Q: The target is a phosphotyrosine protein phosphatase I domain-containing protein from Candidatus Lokiarchaeota.

Target sequence: MSIKNVLFICYANTCRSPAAEYIAKGLKQTKYKERLKNINFDSAGWHDAFDHAQPETQHYIEKKGVRFSDFRPKIISRELIEKQDLIIGMERYHLIKLKRRFRELKPHLEGKLFTLKEFNGDMESPNIPDPYKTGSENYRKILQIIEENVEILVKKIIEKNGTK

Starting minibinder: DDDDDDDDEADVLKAMFMDAIDEDDPEERRQKIARLIRRYAKNGSAEAREAMRRLMEKHRDELDDLFALFLRLTR

A: All structures and outcomes here are computed predictions, untested by experiment.

Q: Do D5Q, M18D and D19Y make the binder less effective?

A: Yes, far less effective in the prediction. In the parent, Met18 rests against target Tyr11 and Tyr93, and Asp19 forms a salt bridge with target Lys97. The mutant cannot be placed reliably, but putting a charge against those rings while removing the salt bridge plausibly hurts.

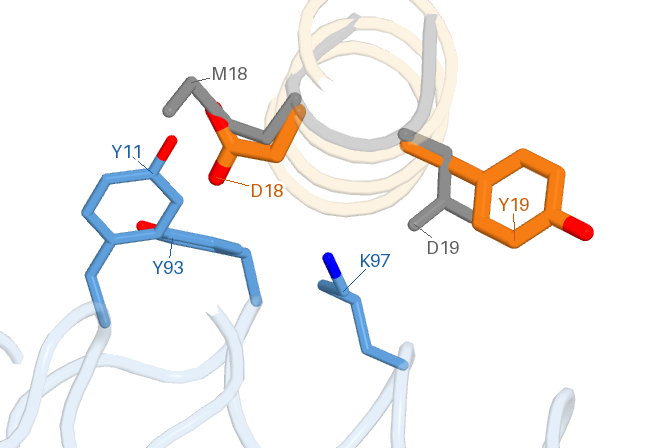
D19Y and M18D overlaid on the parent's pose, with old side chains gray, new ones orange, and target Tyr11, Tyr93 and Lys97 blue. Here and below, any dashes link polar atoms that lie close in one sampled model; some don't hold up in repeat predictions, and the text doesn't count them.

Q: Would the D7Y, M16L, M18F mutant bind better or worse than the parent?

A: Neither; predicted binding is about the same. Binder Tyr7 trades a salt bridge with target Lys99 for packing and a hydrogen bond, while Phe18 meets the same tyrosines as methionine. These look like even exchanges, and the parent stays.

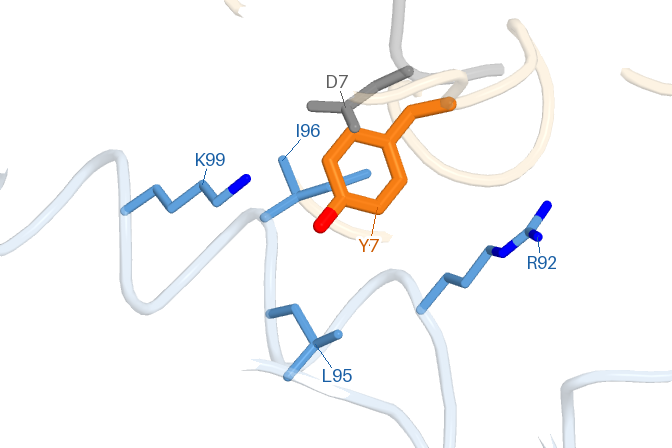
D7Y beside target Arg92, Leu95, Ile96 and Lys99.

Q: How would you sort A15R, M16K and D19E: stronger binder, weaker binder or no change?

A: A much weaker binder, as modelled. The parent's small Ala15 sits against target Tyr93 and Ile96, where arginine may not fit, and binder Lys16 could repel target Arg100. Both ideas are tentative, since the mutant has no dependable bound structure.

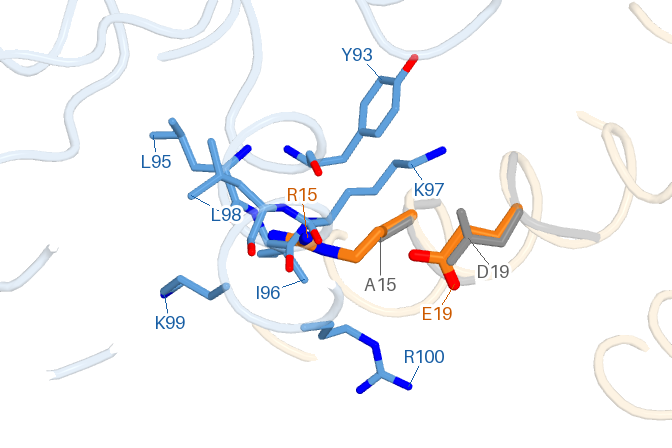
A15R and D19E overlaid on the parent's pose, near target Tyr93, Ile96, Lys97 and Arg100.

Q: Relative to the parent, is the D3E, M16S mutant tighter or looser?

A: Tighter, by prediction, and it becomes the parent. Binder Asp3 had no lasting contact, but the longer Glu3 reaches target Arg100. Binder Ser16 hydrogen-bonds to that arginine, which methionine only grazed, and Asp19 gains a salt bridge to it. Surrounding this positive charge with oxygen atoms probably helps.

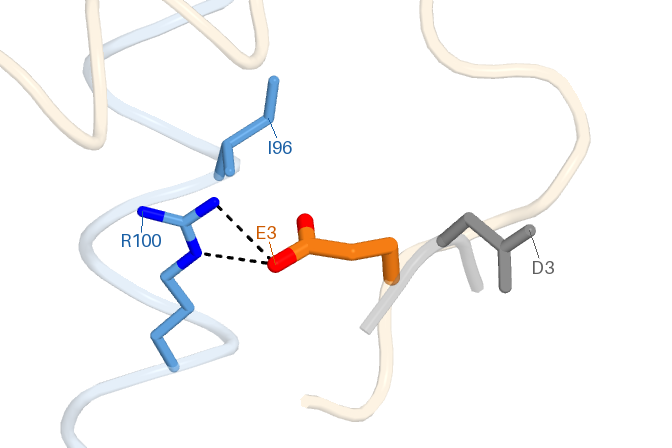
D3E with target Ile96 and Arg100.

Q: True or false: the M18H, N43G, D65E mutant binds less tightly than the parent.

A: False; it is predicted to bind more tightly, and all three edits carry forward. Binder His18 keeps the packing against target Tyr11 and Tyr93 and adds a hydrogen bond to Tyr93. That polar ring is a likely contributor, though the other edits, which make no sustained target contact, cannot be ruled out.

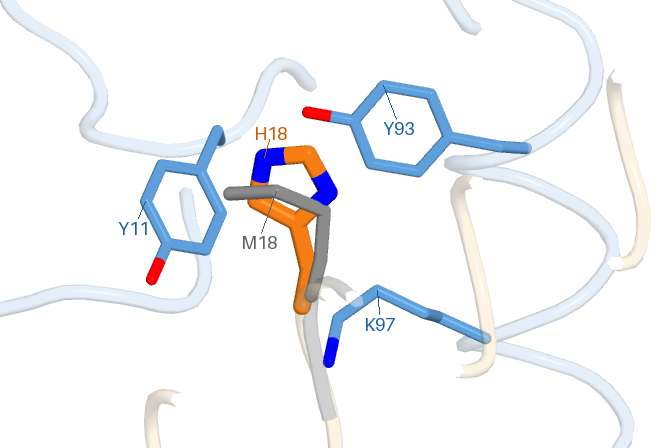
M18H among target Tyr11, Tyr93 and Lys97.

Q: True or false: D7Y, Q31A, K58R and H59Y would boost affinity.

A: True, predicted affinity goes up, making this the parent. Binder Tyr7 keeps contact with target Ile96, adds packing against Arg92 and hydrogen-bonds to Lys99. Binder Arg58 retains the salt bridge to target Asp130 and also lies against Tyr132, as arginine's flat end often does with rings. Binder Tyr59 only skims the target and Ala31 makes no lasting contact, so positions 7 and 58 seem the likelier contributors.

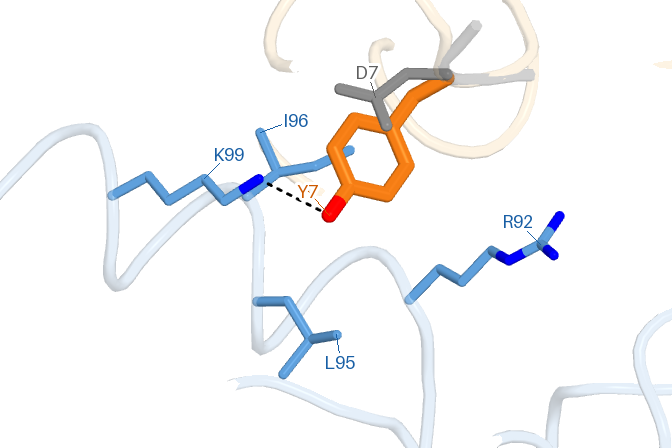
D7Y with target Arg92, Leu95, Ile96 and Lys99.

Q: Do D4E, Y7V and K14V render the binder less effective?

A: Yes, it is expected to be less effective. Binder Val7 still meets target Ile96 but no longer reaches Arg92 or Lys99. Binder Val14 keeps contact with target Tyr93 but loses the salt bridge to Glu91. Short, nonpolar side chains apparently do only part of each job.

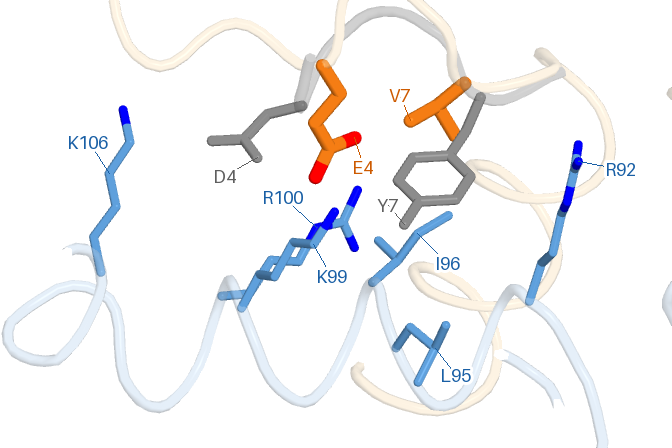
Y7V and D4E near target Arg92, Ile96, Lys99 and Arg100.

Q: Would the D1K, D19T, Y59R mutant bind the target better or worse than the parent?

A: Worse than the parent, in the prediction. Binder Asp19 pairs with both target Lys97 and Arg100, whereas neutral Thr19 only hydrogen-bonds to Lys97. Binder Asp22 also loses its bridge to Lys97, so this basic patch is probably less well compensated.

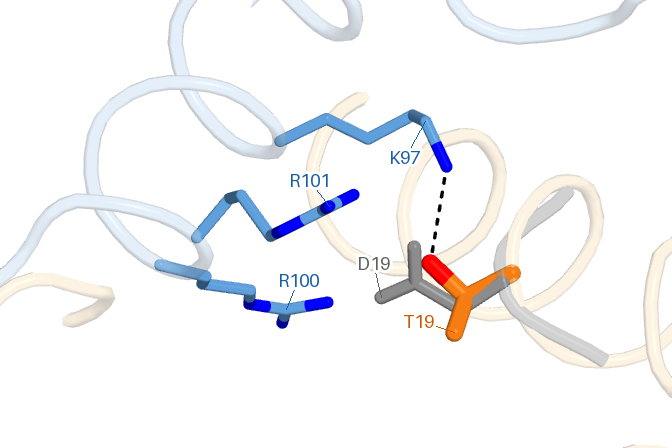
D19T facing target Lys97, Arg100 and Arg101.

Q: Where do D1E, D19P and I21L belong: stronger, weaker or no change?

A: Far weaker, as computed. Binder Pro19 touches target Lys97 but forms neither of aspartate's salt bridges, and binder Ser16 and Asp22 lose their links to target Arg100 and Lys97, respectively. Proline may also distort this helix, which could explain a larger drop than in the threonine mutant.

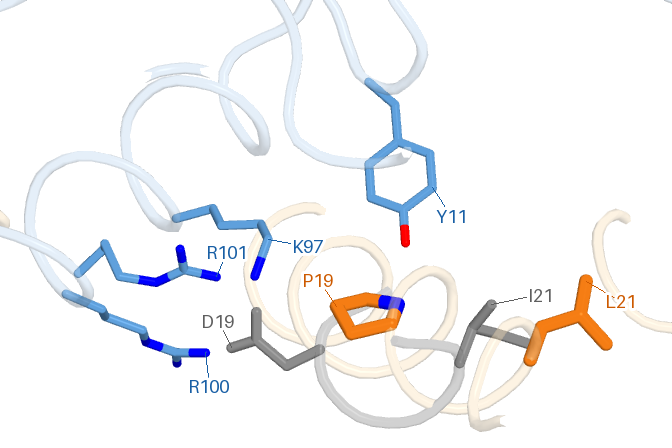
D19P and I21L with target Tyr11, Lys97 and Arg100.

Q: Is the Y7W, D61T mutant a tighter or a looser binder?

A: Neither; modelled affinity roughly matches the parent, which stays. Binder Trp7 gives up the hydrogen bond to target Lys99 but adds contact with Leu95, while Thr61 loses a salt bridge to target Lys133. The extra packing may offset the losses.

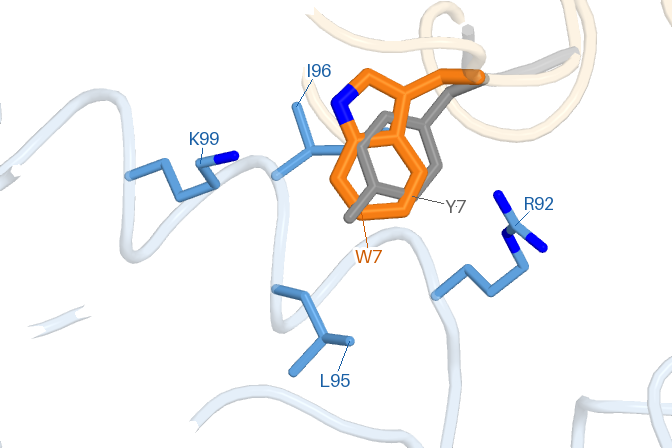
Y7W beside target Arg92, Leu95, Ile96 and Lys99.

Q: True or false: with D2P, I21M and D24P, the binder holds less tightly.

A: False; it is predicted to hold more tightly and becomes the parent. Neither proline engages the target, and Met21, like isoleucine, only brushes target Tyr11. Binder Glu3 gains a salt bridge to target Lys106, but contacts at the edited positions do not explain the improvement.

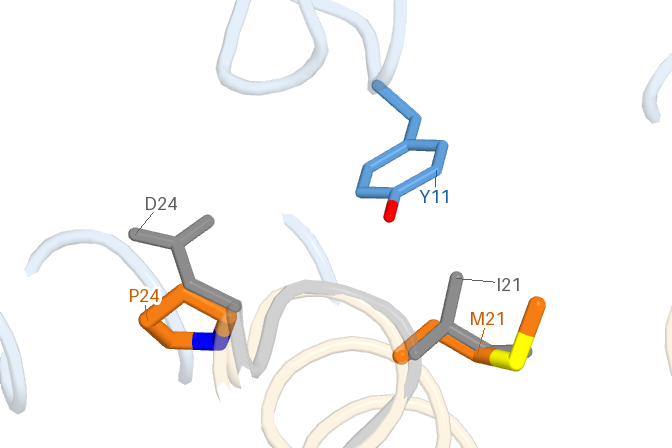
I21M and D24P with target Tyr11.

Q: True or false: E3Y, D6F, Y7L and R58K would raise affinity.

A: False; computed affinity goes down. Binder Tyr3 finds new contacts but gives up glutamate's salt bridges, now with target Arg103 and Lys106. Binder Leu7 scarcely reaches target Ile96. Binder Lys58 still pairs with target Asp130, but loses Tyr132 and approaches the target's positive Arg16. Any of these could contribute.

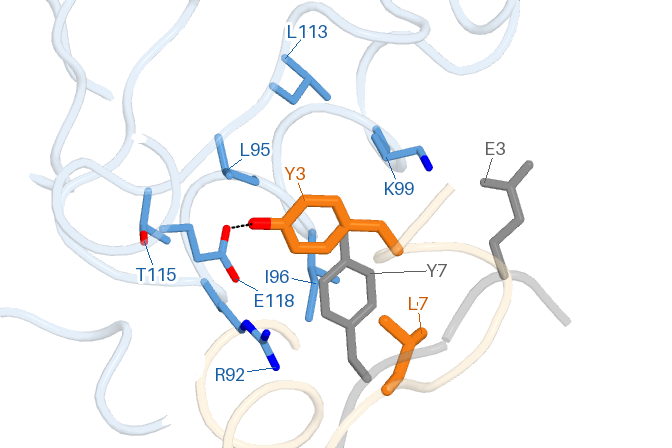
E3Y and Y7L, with the parent overlaid on the new pose, near target Arg92, Ile96, Lys99 and Glu118.

Q: Do D6R, H18Y and D22S leave the binder less effective?

A: Yes, less effective as modelled. Binder Tyr18 keeps both target tyrosines but lacks histidine's hydrogen bond to Tyr93 and contact with Lys97. Binder Ser22 loses aspartate's hydrogen bond to target Tyr11 and bridge to Lys97. A new pairing of binder Arg6 with target Glu118 apparently cannot compensate.

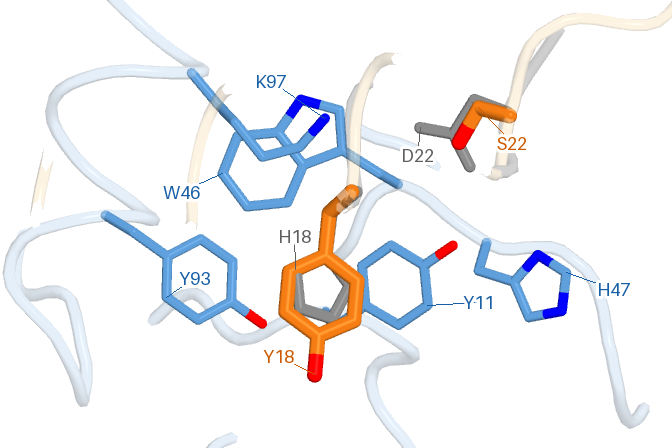
H18Y and D22S among target Tyr11, His47, Tyr93 and Lys97.

Q: Would the Y7W, H18L mutant bind better or worse than the parent?

A: Far worse, by prediction. Binder Leu18 retains only packing against target Tyr93, losing the hydrogen bond and the contacts with Tyr11 and Lys97. Binder Trp7 makes the same contacts as in the earlier mutant that tolerated it, so suspicion falls mainly on H18L.

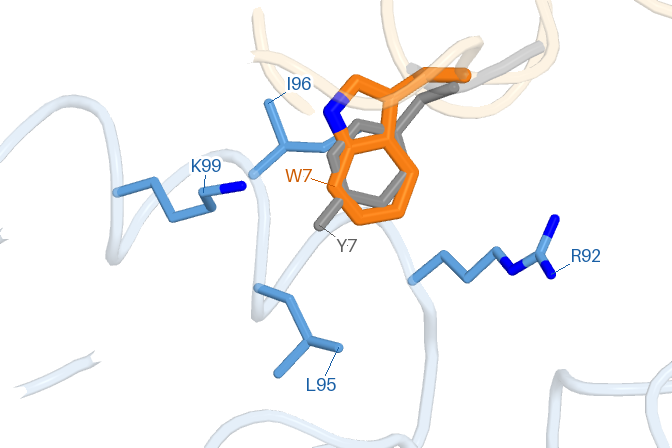
Y7W near target Arg92, Leu95, Ile96 and Lys99.

Q: Which bin takes E3Y, H18L and R58E: stronger, weaker or no change?

A: Much weaker, in the prediction. Binder Tyr3 replaces salt bridges with packing, and Leu18 again meets only target Tyr93. Binder Glu58 loses target Asp130 and Tyr132, plausibly because the two acids repel. The damage may be spread over all three sites.

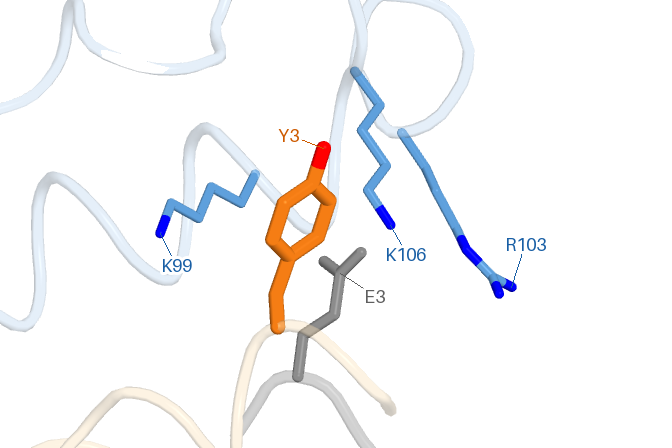
E3Y beside target Lys99, Arg103 and Lys106.

Q: Is binding tighter or looser with D11E, M52L and R58Q?

A: Looser, as computed. Binder Glu11 keeps contact with target Arg92 and adds hydrogen bonds, but brings its charge near target Glu91. Binder Gln58 stays against target Tyr132 but has only a hydrogen bond to Asp130 in place of the salt bridge. Poorer charge matching seems to outweigh the added bonds.

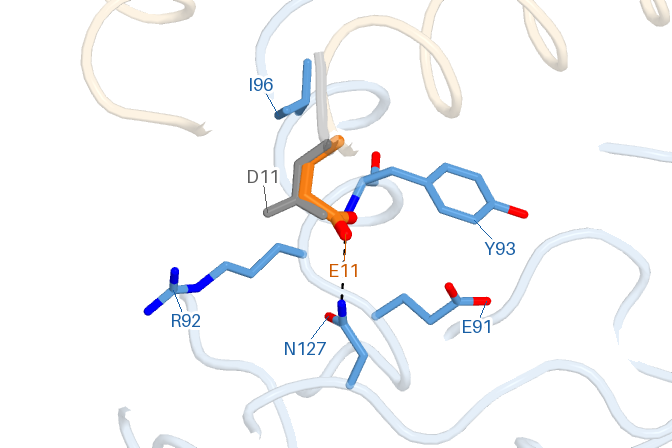
D11E among target Glu91, Arg92, Tyr93 and Asn127.

Q: True or false: the S16W, H18Y mutant binds less tightly than the parent.

A: True, it is expected to bind less tightly. Binder Trp16 leans on target Arg100 without serine's hydrogen bond, and Tyr18 again lacks the hydrogen bond to target Tyr93. Larger rings appear to be a poor trade for these polar contacts.

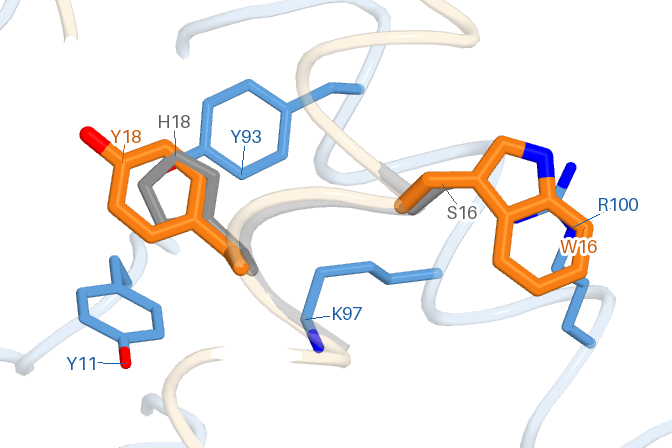
H18Y and S16W with target Tyr11, Tyr93, Lys97 and Arg100.

Q: True or false: E3K, D11F and D22E would increase affinity.

A: False; predicted affinity falls sharply. Binder Lys3 loses the bridges to target Arg103 and Lys106, and nearby binder Asp4 and Tyr7 lose contacts too. Binder Phe11 still meets target Arg92, while Glu22 keeps target Lys97 but drops the hydrogen bond to Tyr11. Charge reversal is a plausible cause, though not isolated here.

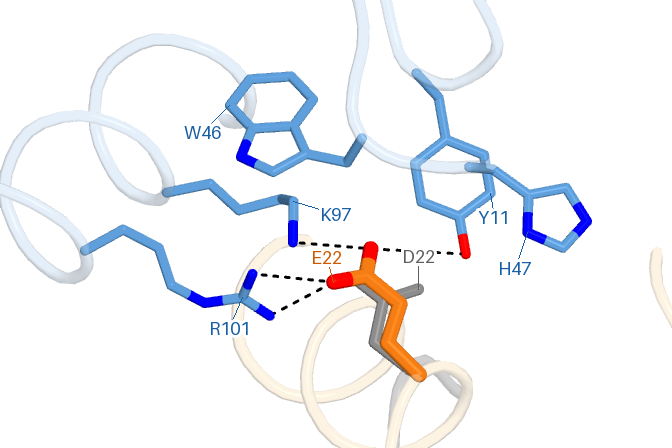
D22E near target Tyr11, Trp46, His47 and Lys97.

Q: Which design is best overall?

A: The one carrying D2P, D3E, D7Y, M16S, M18H, I21M, D24P, Q31A, N43G, K58R, H59Y and D65E. It is predicted to bind far better than the start, with a confidently modelled interface.

Its sequence: DPEDDDYDEADVLKASFHDAMDEPDPEERRAKIARLIRRYAKGGSAEAREAMRRLMERYRDELDELFALFLRLTR

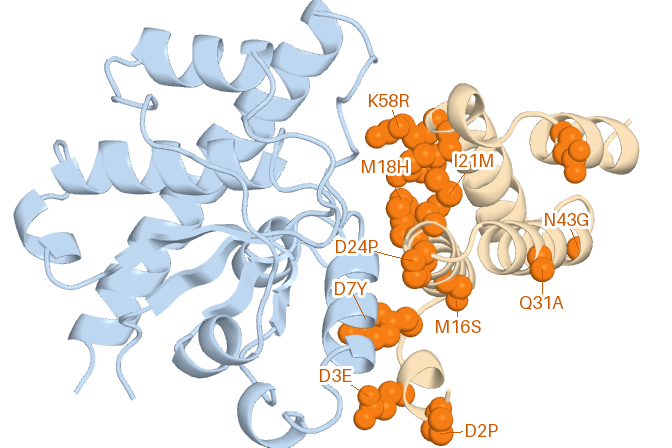
The final complex, with the target pale blue, the binder pale orange and side chains that differ from the start as orange spheres.

Q: What does this target want from a binder?

A: The predictions favor acids facing its basic surface: binder Glu3 for target Arg103 and Lys106, Asp19 for Lys97 and Arg100, and Asp22 for Lys97. The target's acids call for the reverse, with binder Lys14 at Glu91 and binder Arg58 at Asp130, where it also meets Tyr132.

They also favor rings that both pack and hydrogen-bond: binder His18 against target Tyr11 and Tyr93, and binder Tyr7 by target Arg92, Ile96 and Lys99, where tryptophan also seems tolerated. Small side chains suit binder positions 15 and 16.

Because the edits come in groups, the warnings are inferences. In the binder, they argue against removing or reversing those paired charges, and against valine or leucine at 7, glutamate at 11, arginine at 15, proline at 19, and leucine, aspartate or tyrosine at 18.